Client: A tryptophan sits on one of the strands at this site. What surrounds it, and what do we start with? The target is a DUF302 domain-containing protein from Acetatifactor: MDRLAENQYKLDININQMKKVGFKFDHELEEYVYKFPVYKYNGIPLIFCKLGIDEDTKRIWFNVCDSNNILYSPYYYKEFGKNRIIPQIEKEILKVLNKLKATKVN

The starting binder is a nanobody, numbered sequentially along its chain: EVQLVESGGGLVQPGGSLRLSCAASGYTRSIRVTGWYRQAPGKGREFVAAIDRFGATLYADSVKGRFTISRDNSKNTVYLQMNSLRAEDTAVYYCAASLTINFGMDYWGQGTQVTVSS

Predicted starting complex, target first:
């Protein structure tokens, strides 16, 4: 099964553009990171995506975690690929990528 | 290419502690996830813990509260602090790294033996 990350996207924006759209500098990682919710229950965000851009290739990379910075395990275990929340998570990530005008790399 | 070298294994009494290290070399900027797996004799390899490039973590239920995964970016090294060790923790511990967000690990170390015995 191919996850969203295997479809690979590029986002070619400079630091000023990153700040404008909501990326924040992460001092430990020394990179700009965009964090956004990808699943809410009763209006409360429970699952988030953190998204970064590789400086050299402009390819994106991201994770899926909860509010405690714990990886959302159903997203990462192939045997749990039937989780109904996973399609909603990937739809929300794609929505953000489209808003940012990221382009798919073939 | 990425190479992974584990160290820190050994013989320890029940209740004791060990710290495993996984030193990565080569093109380490591409690593998305680094994790630890273990394999006891006659058993399949099982997931222990993982840490991603953002510092988010995941633990197997069997080790939560006893094991802590961490990393030192300046040394390209990931650690597994193992406390309150039990005989059931005896295994060869493997470091693994993935270039994707999936836990389909692309690179593996050779393993380090951990033996918990009276």

Consultant: That is the target's W61, in a site of strands, loops and tyrosine-bearing helix. The binder meets it mainly through its CDR2 and CDR3 loops. Every structure and change in binding here is predicted, not measured.

Client: In the opening round, is binding preserved, improved or reduced following D to T at position 52, G to F at position 55 and L to T at position 58?

Consultant: Greatly reduced, in the prediction. In CDR2, D52 hydrogen-bonds to the target's N63, G55 grazes its N69, and L58 rests against its L71, S73 and Y77. The variant finds no reliable pose, and the three replacements share the suspicion.

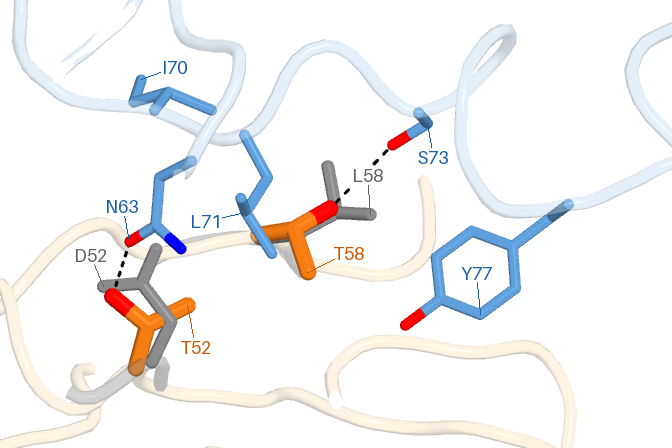
The replacements at 52 and 58 near the target's N63, L71 and Y77, with old side chains gray, new ones orange and target residues blue. In every panel, a dashed line is a polar contact in that particular model; a bond that most other predictions lack is treated as absent in the text.

Client: How does G to P at position 55 look on its own?

Consultant: Poor; predicted binding deteriorates. Proline gains a backbone hydrogen bond to the target's N69, but the binder's F54 loses the target's L29. The rigid ring may distort the loop.

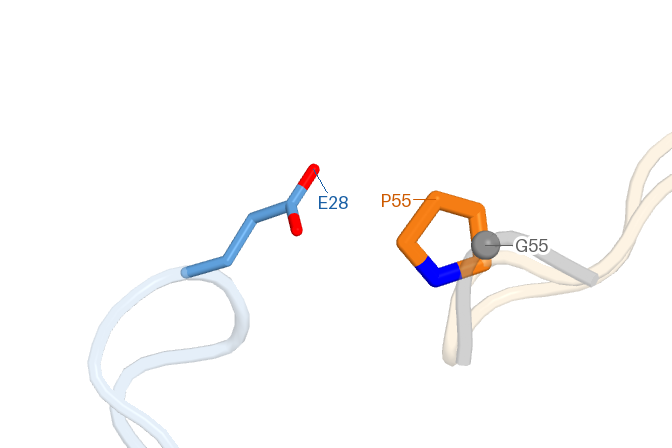
G to P at position 55, with the target's E28.

Client: Does the variant with F to V at position 103 bind more tightly than the current lead?

Consultant: No; modelled binding is weaker. This CDR3 phenylalanine lies against the target's L71 and Y76. Valine, probably too short, holds no lasting contact, and a new salt bridge from the binder's R32 to the target's E6 does not compensate.

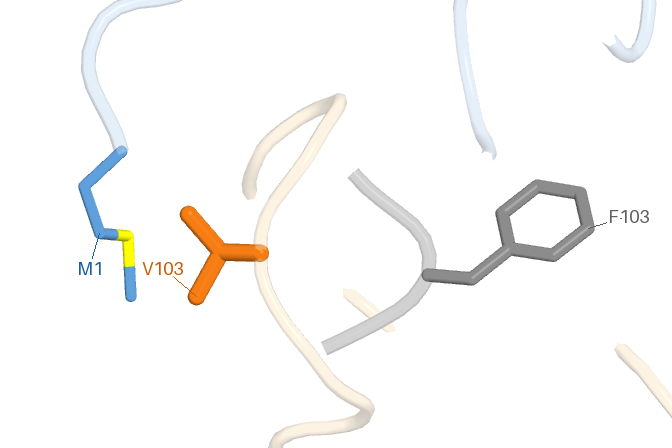
F to V at position 103, with the target's M1 and the old binder laid onto the new pose.

Client: What happens to binding after R to H at position 53, F to N at position 54 and T to M at position 57?

Consultant: It is predicted to fall sharply. Position 53 loses its salt bridge to the target's E31. F54 nestles among the target's L29, V33, K50, L51, W61, F62 and N63, whereas asparagine reaches only L29 and W61. Methionine keeps the backbone bonds to the target's N69 and L71. Emptying that largely greasy pocket is a plausible cause, though not isolated.

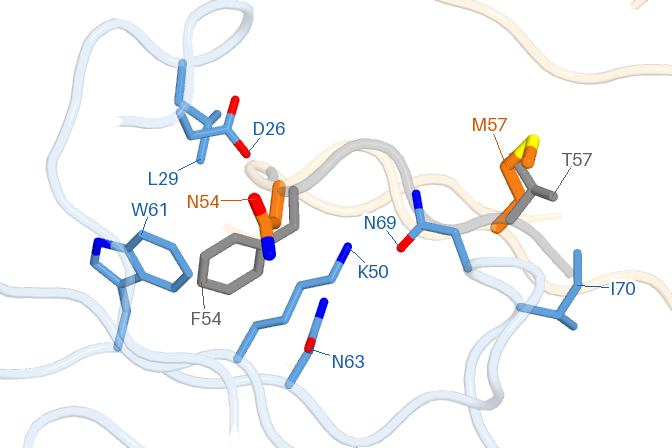
The replacements at 54 and 57, with the target's L29, W61, N69 and I70.

Client: How does F to W at position 54 look?

Consultant: Unremarkable, with computed binding about unchanged. Tryptophan keeps those pocket contacts, adds the target's G52 and hydrogen-bonds to its E31. The pocket seems to accept either large aromatic, and the lead keeps phenylalanine.

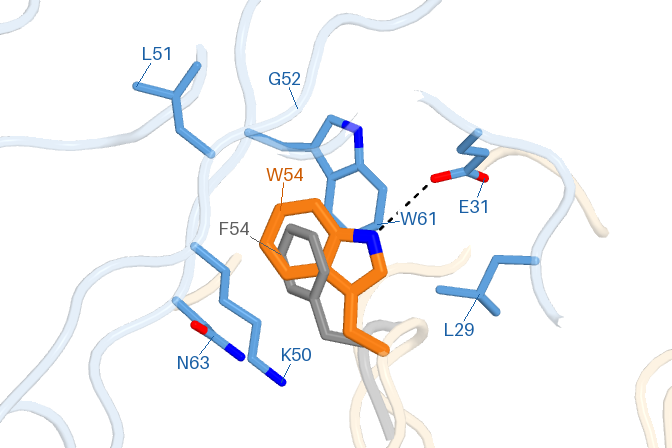
F to W at position 54, with the target's L29, E31, K50 and W61.

Client: Do A to V at position 56, I to W at position 101 and F to I at position 103 give tighter binding?

Consultant: No; it is expected to be far weaker. In the lead, A56 touches the target's N69 and L71, I101 its A5 and F62, and F103 its L71 and Y76. No dependable pose remains. Crowding at 56 or 101, or losing the ring at 103, could each contribute.

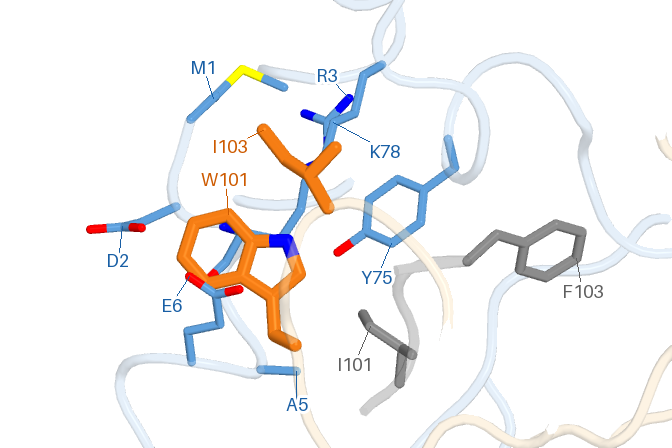
The replacements at 101 and 103, laid onto the earlier pose, with the target's A5, E6 and Y75.

Client: Is binding preserved, improved or reduced following V to I at position 33 of the binder?

Consultant: Improved, by prediction, so this becomes the current lead. Neither side chain at this CDR1 position touches the target consistently here, so the contacts leave the gain unexplained.

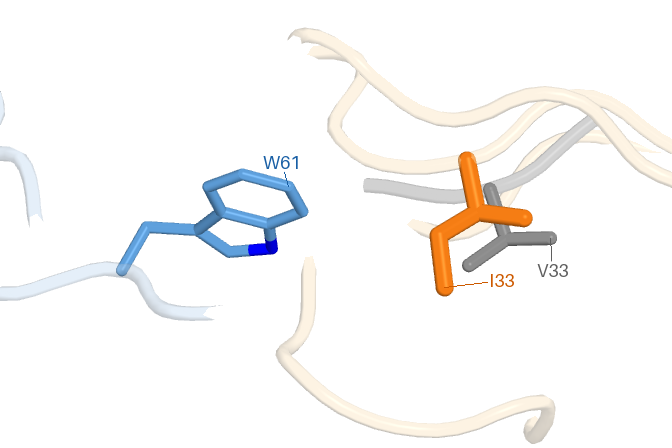
V to I at position 33, with the target's W61.

Client: How does a round of R to N at position 53, T to M at position 57 and I to Y at position 101 look?

Consultant: Unfavorable; predicted binding declines. Asparagine gives up the target's E31 and W61 and only brushes its L29. Methionine adds the target's I70, while tyrosine leaves its A5 but reaches E6, N63 and Y76, with backbone bonds to R3 and E6. The losses may outweigh the gains, but no single replacement can be blamed.

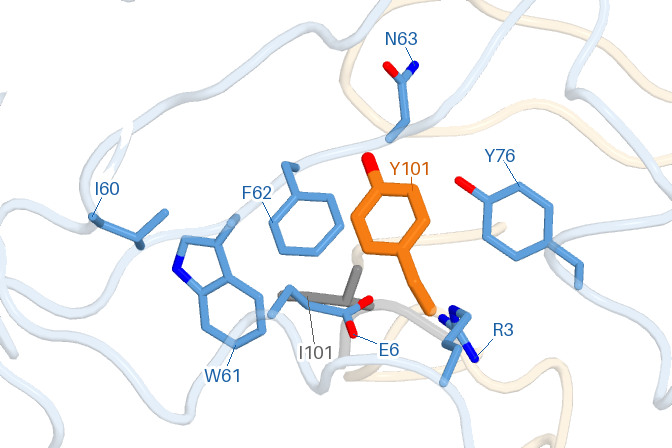
I to Y at position 101, with the target's R3, E6, F62 and Y76.

Client: Does the variant with D to F at position 52 bind more tightly?

Consultant: No; modelled binding is much weaker, with no credible pose. Phenylalanine cannot supply aspartate's hydrogen bond to the target's N63, and may be too bulky as well.

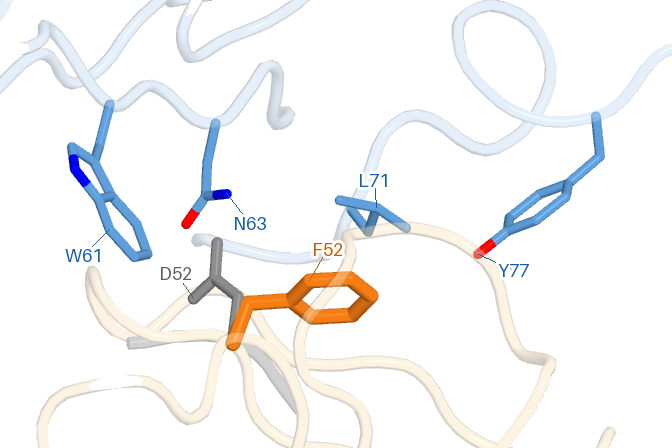
D to F at position 52, with the target's W61, N63 and L71.

Client: Where does binding go with R to N at position 32, T to S at position 100 and N to T at position 102?

Consultant: It improves in the prediction, and all three enter the current lead. N32 stays against the target's W61 and trades arginine's salt bridge with the target's D54 for a hydrogen bond to its N63. Position 100 still makes no stable contact, and 102 shifts from skimming the target's A5 to skimming its Y76. The binder's D52 and F54 also gain contacts, suggesting a closer fit, but the credit is shared.

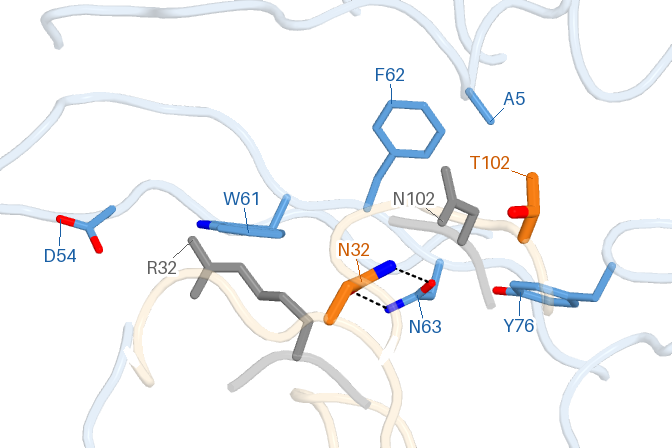
The replacements at 32 and 102, with the target's D54, W61, N63 and Y76.

Client: How does F to Q at position 103 look?

Consultant: Very poor; predicted binding deteriorates steeply. F103 now lies against the target's L71, Y76 and Y77, with a backbone bond to Y76. Glutamine keeps none of this. As with valine, the likely problem is losing a broad ring that suits this leucine and tyrosine patch.

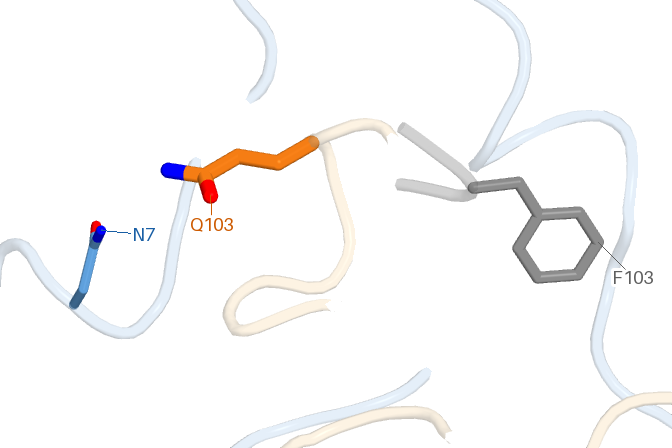
F to Q at position 103, with the target's N7 and the old binder laid onto the new pose.

Client: Do A to G at position 56, L to G at position 99 and T to Q at position 102 tighten binding?

Consultant: No, computed binding is essentially unchanged, and the lead stands. G56 loosens contact with the target's N69 and L71, G99 exchanges light touches for a backbone bond to its R59, and Q102 settles against its A5. These small shifts may cancel.

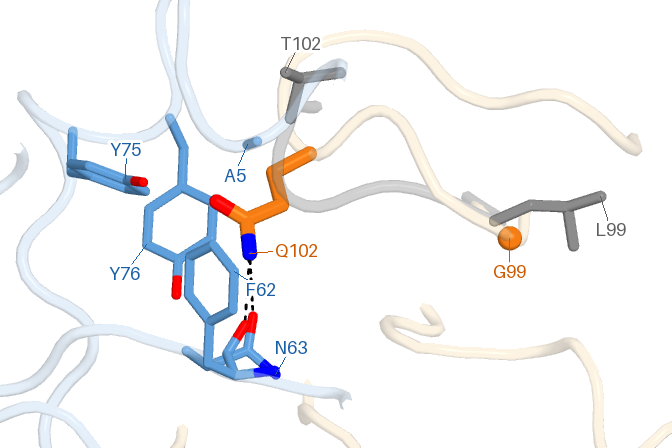
The replacements at 99 and 102, with the target's A5, F62 and Y76.

Client: Is binding preserved, improved or reduced following R to K at position 53?

Consultant: Heavily reduced, according to the model. Both side chains are positive and lean on the target's W61. The binder's I101 loses the target's Y76, but that hardly explains so large a drop.

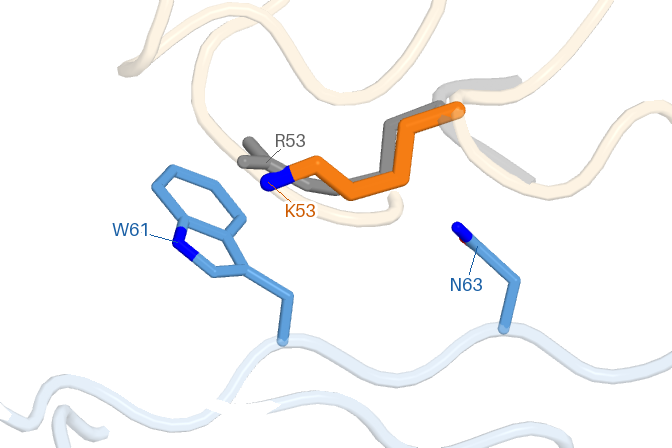
R to K at position 53, with the target's W61 and N63.

Client: How do I to S at position 31, A to D at position 56 and L to F at position 58 look?

Consultant: Poor; predicted binding falls a long way, leaving no trustworthy pose. The binder's I31 has no regular target contact, but A56 and L58 both meet the target's L71. A charge or a larger ring may fit badly beside that leucine, though this round cannot separate the causes.

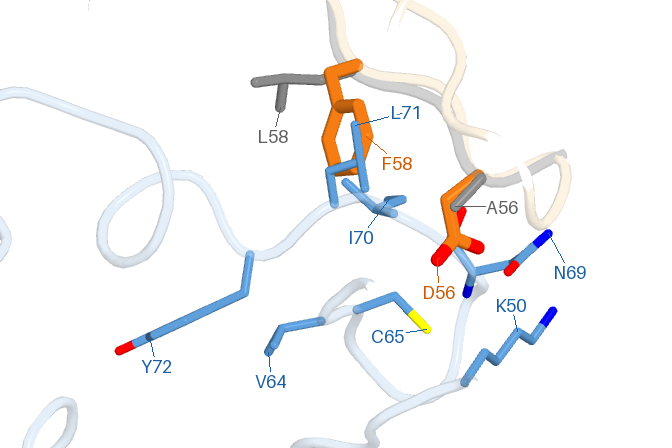
The replacements at 56 and 58, laid onto the earlier pose, with the target's N69, I70 and L71.

Client: Does the variant with I to L at position 101 bind more tightly than the current lead?

Consultant: No, modelled binding is about level, so isoleucine stays. Leucine keeps the target's A5 and F62 while dropping its Y75 and Y76, suggesting that a similar hydrophobic side chain suffices.

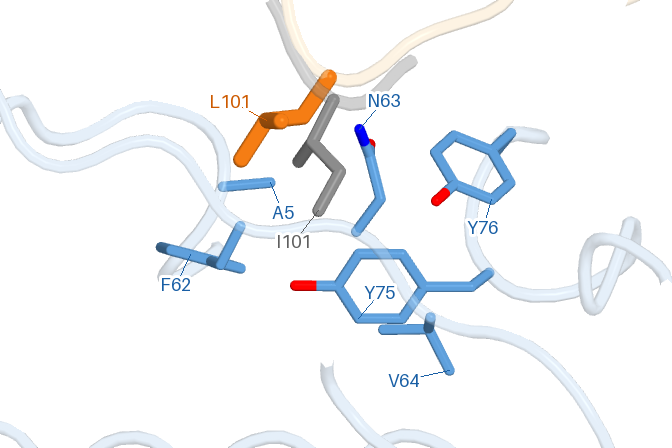
I to L at position 101, with the target's A5, F62, Y75 and Y76.

Client: What becomes of binding after R to Y at position 53?

Consultant: It is predicted to improve, making this the current lead. Arginine leans on the target's W61, whereas tyrosine rests against its L29 and hydrogen-bonds to its E31. The binder's T102 gains a bond to the backbone of the target's Y76, while its N32 loses the bond to N63. A ring with a hydroxyl plausibly suits neighboring greasy and acidic residues.

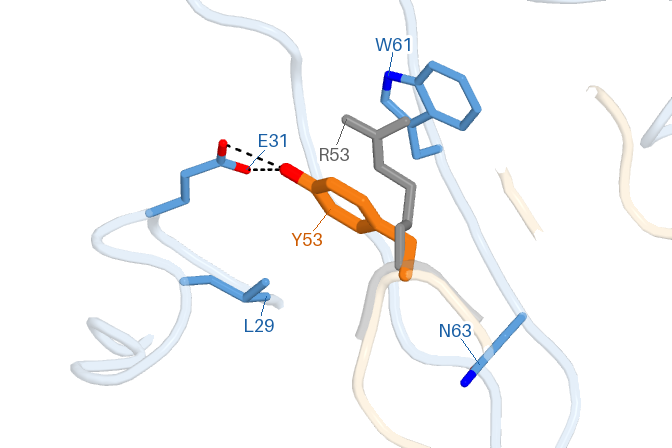
R to Y at position 53, with the target's L29, E31 and W61.

Client: Which design comes out best overall?

Consultant: That one, with a confidently modelled interface and far better predicted binding than the start. It carries N32, I33, Y53, S100 and T102: EVQLVESGGGLVQPGGSLRLSCAASGYTRSINITGWYRQAPGKGREFVAAIDYFGATLYADSVKGRFTISRDNSKNTVYLQMNSLRAEDTAVYYCAASLSITFGMDYWGQGTQVTVSS

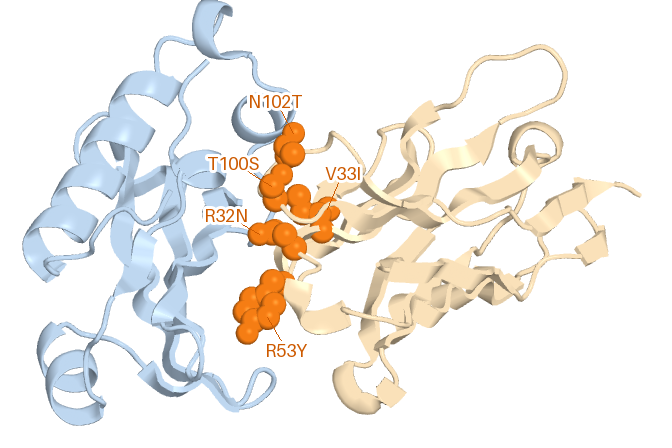
The final complex, target pale blue and binder pale orange, with side chains that differ from the start as orange spheres.

Client: So what does this target want from a binder?

Consultant: The predictions favor two aromatic anchors on the binder: phenylalanine or tryptophan at 54, in the pocket by the target's W61, and phenylalanine at 103, against its L71, Y76 and Y77. They favor aspartate at 52 for the target's N63, tyrosine at 53 for its L29 and E31, and the backbone of 57 paired with its N69 and L71. Isoleucine or leucine suits 101, and isoleucine suits 33, where it ends up against the target's Y76. N32, S100 and T102 are supported only as a group.

They argue against phenylalanine at 52, lysine at 53, proline at 55, and valine or glutamine at 103. Less certainly, since the evidence comes from combined replacements, they favor keeping 56 small and 58 as leucine.